# Side chain by side chain: a minibinder for a JAB domain protein

The target was a bacterial JAB domain-containing protein.

Target sequence: MSAALILRHPFHEGARILIEPFVLLTLMDFRQTDPAAPESGGILLGYRRGMHLHVSMVTTPQPGDIQHRYGFRRQAHGHQKIALDLWKAERETMDYLGEWHTHPEAAPTPSPIDTGEWRKICAKKSESMMFLILGTRNVLWVGAGRRGELRGETADVPSGSGTE

Starting minibinder: DDDDDDERRRREEEIEDILSDIFQAVIDNYEETGDREALEAAKRQLLDMLRNLNGDAYASVLYFYFFKIARLLA

Folding the sequences together gives this model.
């Protein structure tokens, strides 16, 4: 049984970030543990409950996406189709929270390119955006962006069965 | 071709800013006046843009505003 990851929101005291076990398990399938494994990524979906952020679903690499060892770019309509289908299936209540990708290092941190892009994404938005990076040893960098400021921390992904 | 990549990124950022300004203005007007008709039109426009998006340029702006406007209309 996998456990959820719960963290404090970096900008709103008293608020939490919750990442469901299903999301964590899905991300772990894309770890860059093989030397040839490409960077993977997608978008984060779930709910905004006041200042709390609840990640309940993600999209994963789709046909047509561009994947390299050190780069991922969403190209395909598949991500938007999945997001819209889930939104409809959840009676139009699901929200877009941000994006995720993988890094080939054990304890991931955002690159300068990641930082620059994510600060721009959150610069003019009134709501916090989430950004996740999964490393190779089940370490997750969990970040949030607000008004052009990015803050994050690493966390160990709970290993529900002890298979790590 | 670093110069070409830099110029493309700059253009994409300009488009993101313009789209943000447009859709935020629609939201601001709705919050001030209650004009649901303009907000519904923006939602349809965003949906069409998402369905026709090639690549990932400015996609995050489209996702952000589509889902936000959908919540406001719910």
């Amino acid at each position: 049984m996998s456990a959820a990851l719960i963290l404090r929101h970096p900008f709103h005291e008293g608020a939490r970030i919750l990442i469901e076990p299903f999301v964590l398990l899905t991300l772990m399938d894309f770890r860059q543990t093989d030397p040839a494994a490409p960077e993977s990524g997608g978008i984060l979906l779930g709910y905004r409950r006041g200042m709390h952020l609840h990640v309940s679903m993600v999209t994963t690499p789709q046909p047509g996406d561009i994947q390299h060892r050190y780069g991922f770019r969403r190209q395909a309509h598949g991500h938007q189709k999945i997001a819209l289908d889930l939104w409809k299936a959840e009676r139009e209540t699901m929200d877009y929270l941000g994006e995720w990708h993988t890094h080939p290092e054990a304890a991931p941190t955002p690159s300068p390119i990641d930082t620059g892009e994510w600060r721009k994404i959150c610069a003019k938005k009134s709501e916090s955006m989430m950004f996740l990076i999964l490393g190779t040893r089940n370490v997750l960098w969990v970040g949030a962006g607000r008004r052009g400021e990015l803050r994050g921390e690493t966390a160990d992904v709970p290993s529900g069965s002890g298979t790590e | 071709d670093d110069d070409d990549d830099d110029e493309r990124r700059r253009r994409e950022e300009e488009i993101e800013d313009i789209l943000s300004d447009i859709f935020q203005a629609v939201i601001d007007n709705y919050e001030e006046t209650g004009d649901r008709e303009a907000l519904e039109a923006a939602k349809r426009q965003l949906l069409d843009m998402l369905r026709n998006l090639n690549g990932d340029a400015y996609a995050s702006v489209l996702y952000f505003y589509f889902f936000k406007i959908a919540r406001l209309l719910a």

All structures and binding effects described here were computed, not measured.

## Helices 1 and 2

The first mutant carried S20->D in the binder's helix 1, and its predicted binding was stronger. Serine had found no steady partner, whereas aspartate rested against the target's K124 and formed a salt bridge with K125. A negative charge probably suited this pair of lysines. The mutant became the template, the design on which further changes were made.

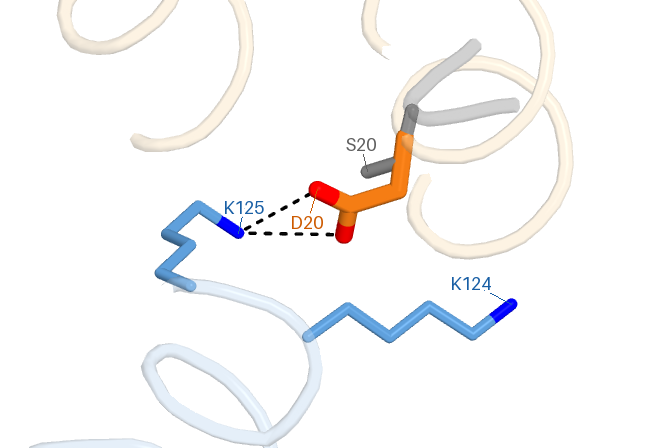
S20->D beside target K124 and K125, with the old side chain in gray, the new one in orange and target residues in blue. Only one of the repeated predictions is pictured each time, with dashes for its possible hydrogen bonds; the text goes by what most predictions agree on, which may be fewer bonds.

Pairing R51->P in helix 2 with Y65->A in helix 3 weakened predicted binding. R51 had only grazed the target's L84, and Y65 its K124 and K125, yet the mutant could not be placed reliably. Those light contacts explain little. Proline can disrupt a helix, but the effects of the two changes were not separated, and neither was kept.

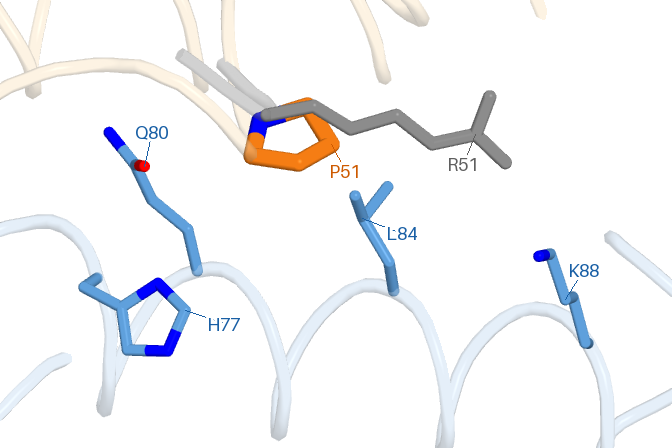
R51->P near target H77, Q80, L84 and K88.

## Helix 3 and the loop before it

F64->Y, in helix 3, was computed to be favorable. Tyrosine kept the phenylalanine's contacts with target Y96, K125, E127 and M129, and added a hydrogen bond to the backbone of E127. The gain likely came from the hydroxyl, which supplied a polar link without sacrificing the ring. Y64 joined the template.

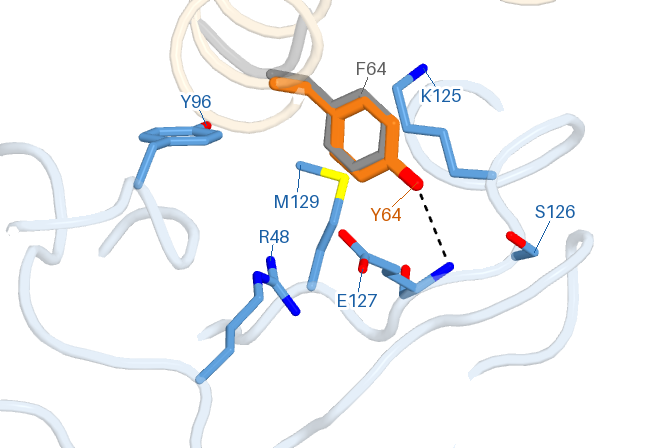
F64->Y among target Y96, K125, E127 and M129.

The loop changes L53->P and D56->V together strengthened predicted binding, and both were carried forward. Position 53 exchanged a backbone hydrogen bond to the target's H77 for packing against it. Position 56 gave up a salt bridge with target R74, settled against Q75 and H77, and hydrogen-bonded through its backbone to Q80.

Nearby, the binder's L50, R51 and A59 gained contacts with target L84, H77 and Q80, respectively. The whole segment seems to have found a closer fit, though neither change can be credited alone.

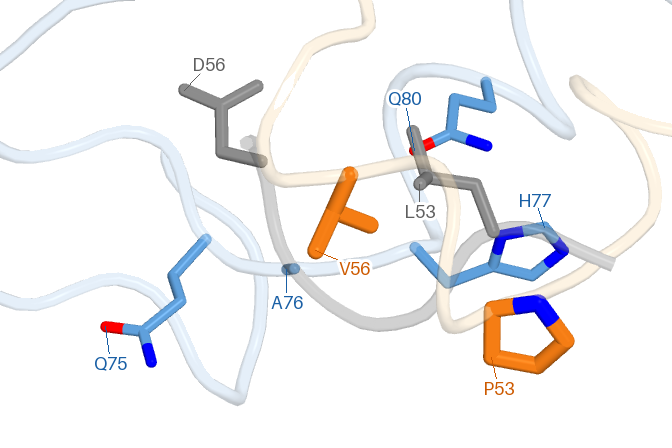
L53->P and D56->V near target Q75, H77 and Q80, with the old binder overlaid on the new pose.

With V56->I in the loop and Y63->L and Y64->L in helix 3, predicted binding was far weaker. No dependable pose emerged, and the template stood. Its Y63 had nestled among target I43, Q80, A83 and Y96, and both binder tyrosines had hydrogen-bonded to the target's backbone. Leucine has neither a flat ring nor a hydroxyl, a plausible cause, although the larger residue at 56 may have contributed.

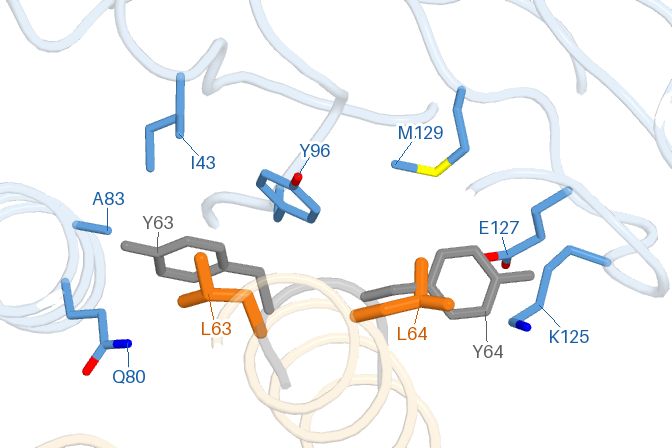
Y63->L and Y64->L with target I43, Q80, Y96, E127 and M129.

On its own, L47->Y in helix 2 left predicted binding about the same and was not adopted. Tyrosine kept the contact with target L84 and reached K88, but the binder's Y64 lost touch with target Y96. Gain and loss may have canceled out.

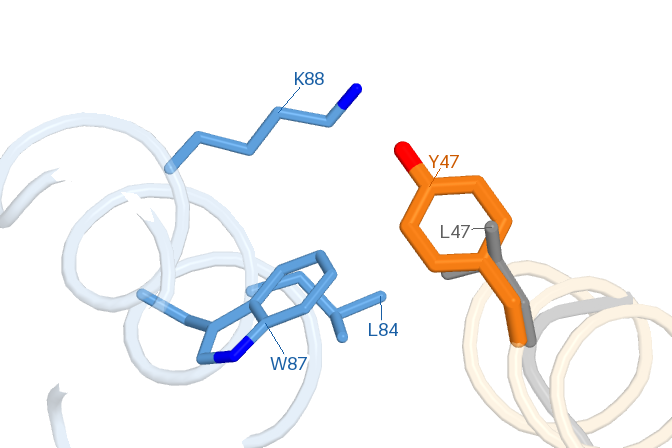
L47->Y beside target L84, W87 and K88.

K68->R in helix 3 was computed to be roughly neutral. Both side chains lay against the target's E127, and arginine added a salt bridge to it. Binder R71 already paired with that glutamate, so another positive partner perhaps had little to offer. The template kept K68.

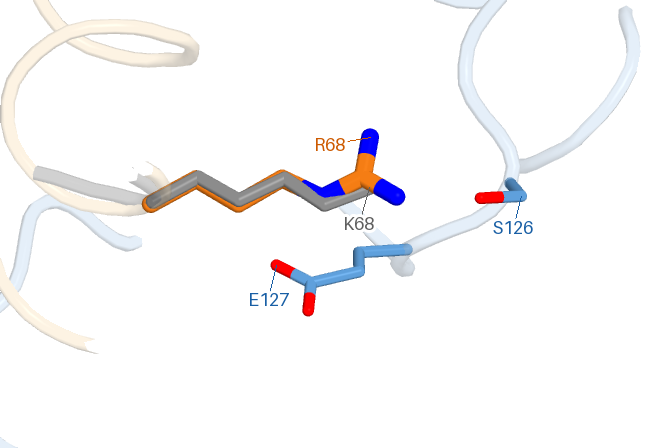
K68->R next to target S126 and E127.

Combining P53->Q in the loop with Y64->I in helix 3 made predicted binding much weaker. The changes removed the proline that had met target H77 and the ring that had met Y96, K125, E127 and M129. The resulting pose was too uncertain to interpret, and both were dropped. Losing the aromatic at 64 was again a suspect, but not the only one.

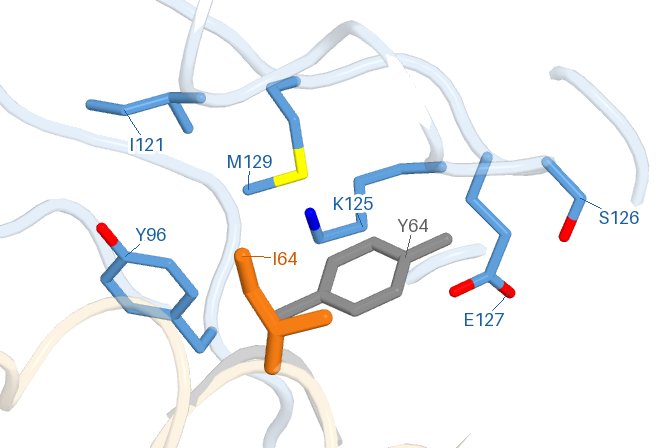
Y64->I among target Y96, K125, E127 and M129.

## Beside the target's lysines and W87

In helix 1, D20->F was computed to be strongly unfavorable. Phenylalanine still touched target K124 but could not replace the salt bridge to K125, and binder Y64 slipped away from target Y96. With aspartate ahead of both serine and phenylalanine, this site appeared to reward negative charge rather than bulk. D20 stayed.

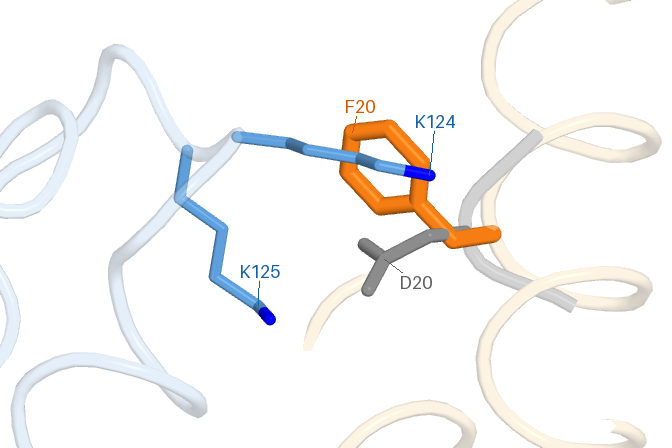
D20->F beside target K124 and K125.

Near the end of helix 3, A70->H made little difference to predicted binding and was set aside. Histidine retained alanine's contact with target W87 and reached E92, hydrogen-bonding to its backbone, while binder K68 gained a hydrogen bond to target S126. However, binder K43 lost target W87 and binder F67 lost target A83, apparently an even trade.

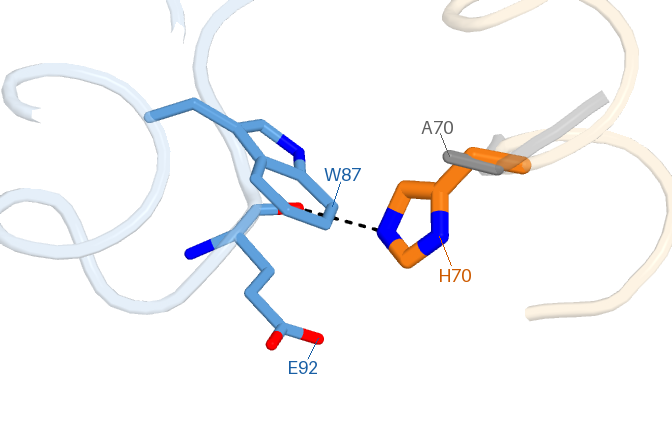
A70->H with target W87 and E92.

A70->K, at the same position, sharply weakened predicted binding. Lysine also touched target W87, but it gained no new partner, and the binder's K43, L50 and A59 lost their respective contacts with W87, L84 and Q80. Since histidine was tolerated, size alone is an unlikely explanation. A long, charged chain may have unsettled the neighboring packing without compensating for it. Alanine remained.

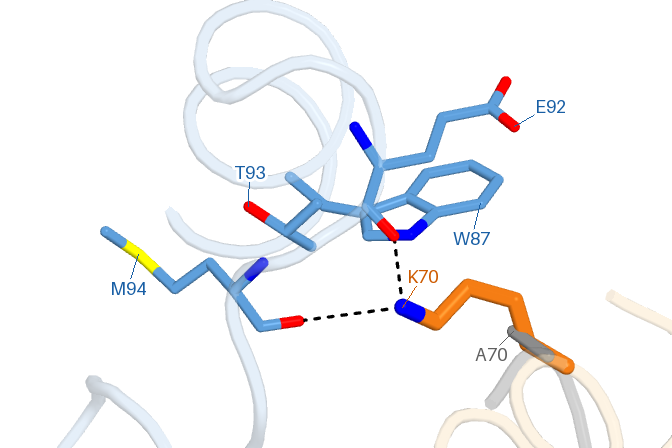
A70->K near target W87, E92, T93 and M94.

## Around the target's H77 and Q80

A mutant with R8->K in helix 1 and P53->F in the loop was predicted to bind more weakly. R8 had sat near the like-charged target R73, while lysine just brushed Q75. Phenylalanine replaced proline's packing against target H77 with a backbone hydrogen bond to Q80.

Binder G55 gained a backbone hydrogen bond with target Q75, but V56 lost its packing there, and both L50's hydrogen bond and A59's packing to target Q80 disappeared. This suggests a less suitable loop arrangement, though the changes were not tested apart. Neither was retained.

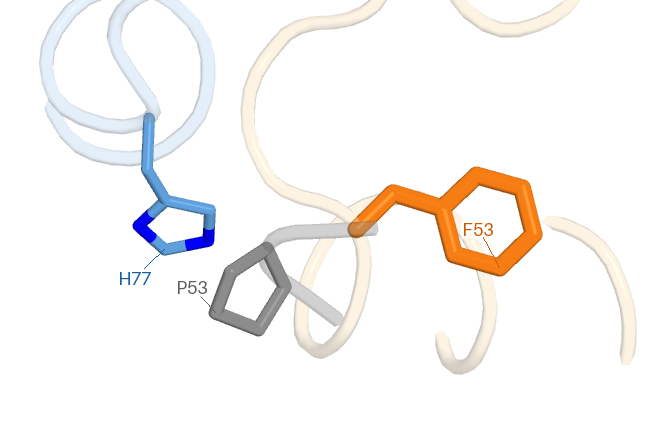
P53->F beside target H77.

Predicted binding fell steeply with L50->A in helix 2. Leucine had packed against target L84 and hydrogen-bonded through its backbone to Q80, whereas alanine simply rested on Q80. Binder A59 picked up target A76, but R51 and P53 lost their links to target H77, and K43 its contact with target W87. The larger hydrophobic side chain probably helped seat this whole stretch, and it stayed in the template.

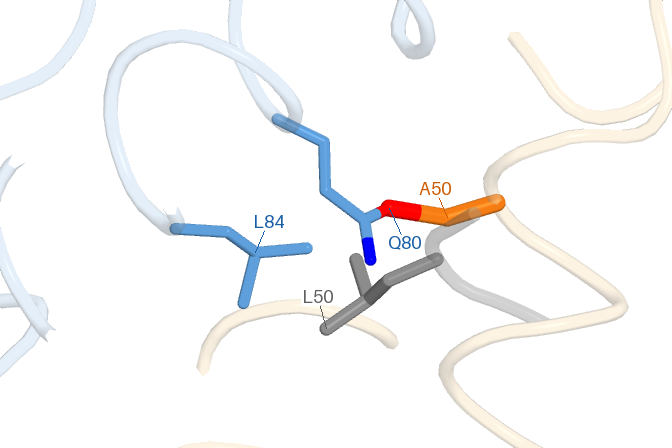
L50->A with target Q80 and L84.

## Around the target's Y96

Two helix 3 changes, S60->M and Y64->F, were together computed to be unfavorable. Methionine reached target E99 and I121 but gave up serine's hydrogen bond to Y96. Phenylalanine lost both the contact with target Y96 and the hydrogen bond to E127. That agreed with the earlier preference for tyrosine at 64, but left methionine's own effect unknown. The template was unchanged.

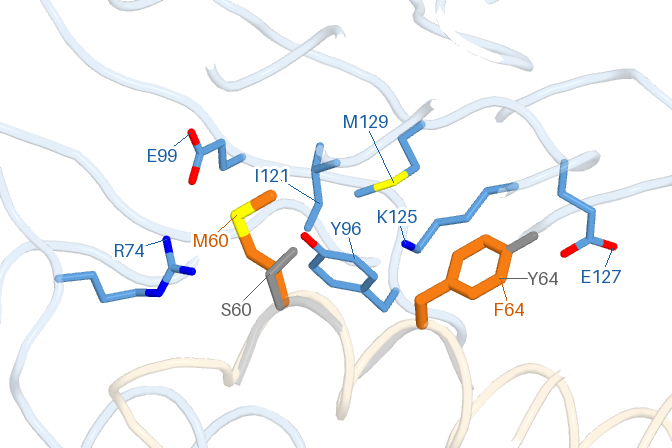
S60->M and Y64->F among target Y96, E99, I121 and E127.

When D17->K in helix 1 accompanied S60->M and R71->K in helix 3, predicted binding was far weaker. Position 17 only skimmed target K124 in either form, but now brought a positive charge near it. M60 lay against target Y96, E99 and I121 without serine's hydrogen bond. K71 kept arginine's salt bridge to target D95 but not the one to E127.

The binder's L50, P53 and A59 also lost contacts around target H77 and Q80. Poorer charge matching and disturbed packing could both have mattered, and all three changes were discarded.

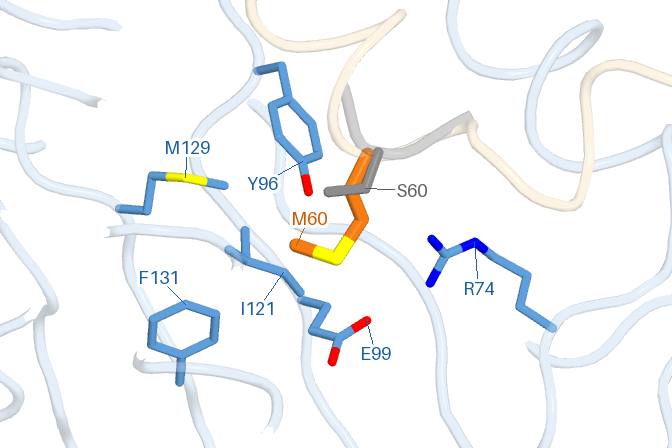
S60->M near target Y96, E99 and I121.

R8->L and Q24->E in helix 1, together with Y64->T in helix 3, were computed to be highly unfavorable and were not kept. The mutant had no trustworthy pose. R8 had been near target R73 and Q24 had scarcely reached K124, whereas Y64 had been closely engaged with the surface around Y96 and E127. Replacing that ring with a small, branched side chain was the likeliest cause, though an unproven one.

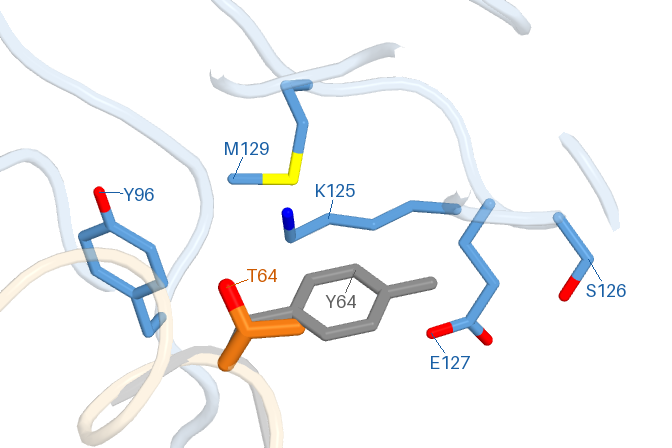
Y64->T among target Y96, K125, E127 and M129.

Combining L47->Y in helix 2, N52->D in the loop and Y63->F in helix 3 gave stronger predicted binding, and all three entered the template. Where leucine had touched only target L84, Y47 also lay against W87 and K88. Position 52 remained at the fringe of target H77 and Q80. F63 preserved the packing against target I43, Q80, A83 and Y96 while losing the hydrogen bond to Q80's backbone.

The hydroxyl at 63 thus seemed dispensable in this setting. Y47's broader contact may have helped, but that change had been neutral alone, so the gain can only be assigned to the combination.

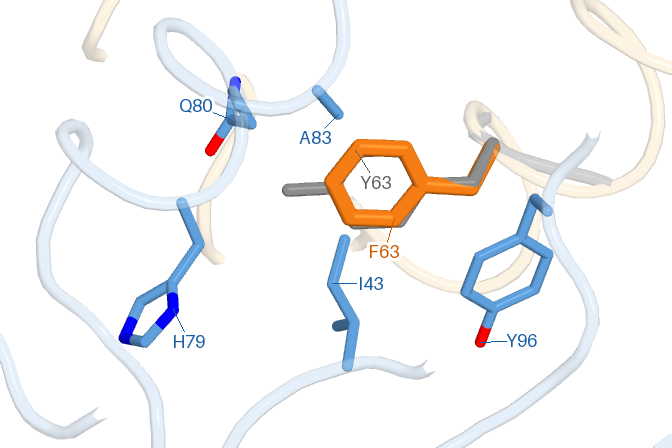
Y63->F among target I43, Q80, A83 and Y96.

## The whole interface

That mutant was the best design overall, with a confidently modelled interface and far stronger predicted binding than the start. It carried S20->D, L47->Y, N52->D, L53->P, D56->V, Y63->F and F64->Y.

Final sequence: DDDDDDERRRREEEIEDILDDIFQAVIDNYEETGDREALEAAKRQLYDMLRDPNGVAYASVLFYYFFKIARLLA

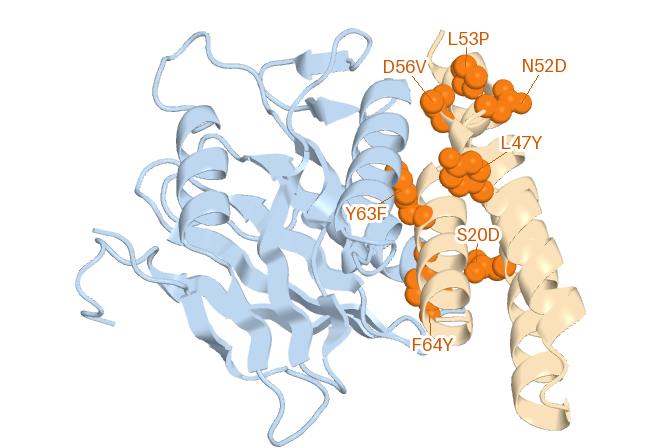
The final complex, with the target in pale blue, the binder in pale orange and side chains that differ from the start as orange spheres.

The predictions favored an aromatic face on the binder's helix 3. Phenylalanine sufficed at 63, while 64 did best with a tyrosine able to reach the backbone of target E127. Binder F66 and F67, never varied, covered the target surface around W87. Beside this face, the preferred arrangement had leucine at 50 against target L84, room for tyrosine at 47, and proline at 53 with valine at 56 against target H77.

At the edges, the favored design matched charges, with D20 and D21 facing target K125 and K124, and R71 bridging target D95 and E127. It kept serine at 60 and alanine at 70, where histidine was also tolerated. The predictions argued most directly against phenylalanine at 20, alanine at 50 and lysine at 70. They also cautioned against giving up the ring at 64: every mutant that did so was predicted to bind far more weakly, although each carried other changes too.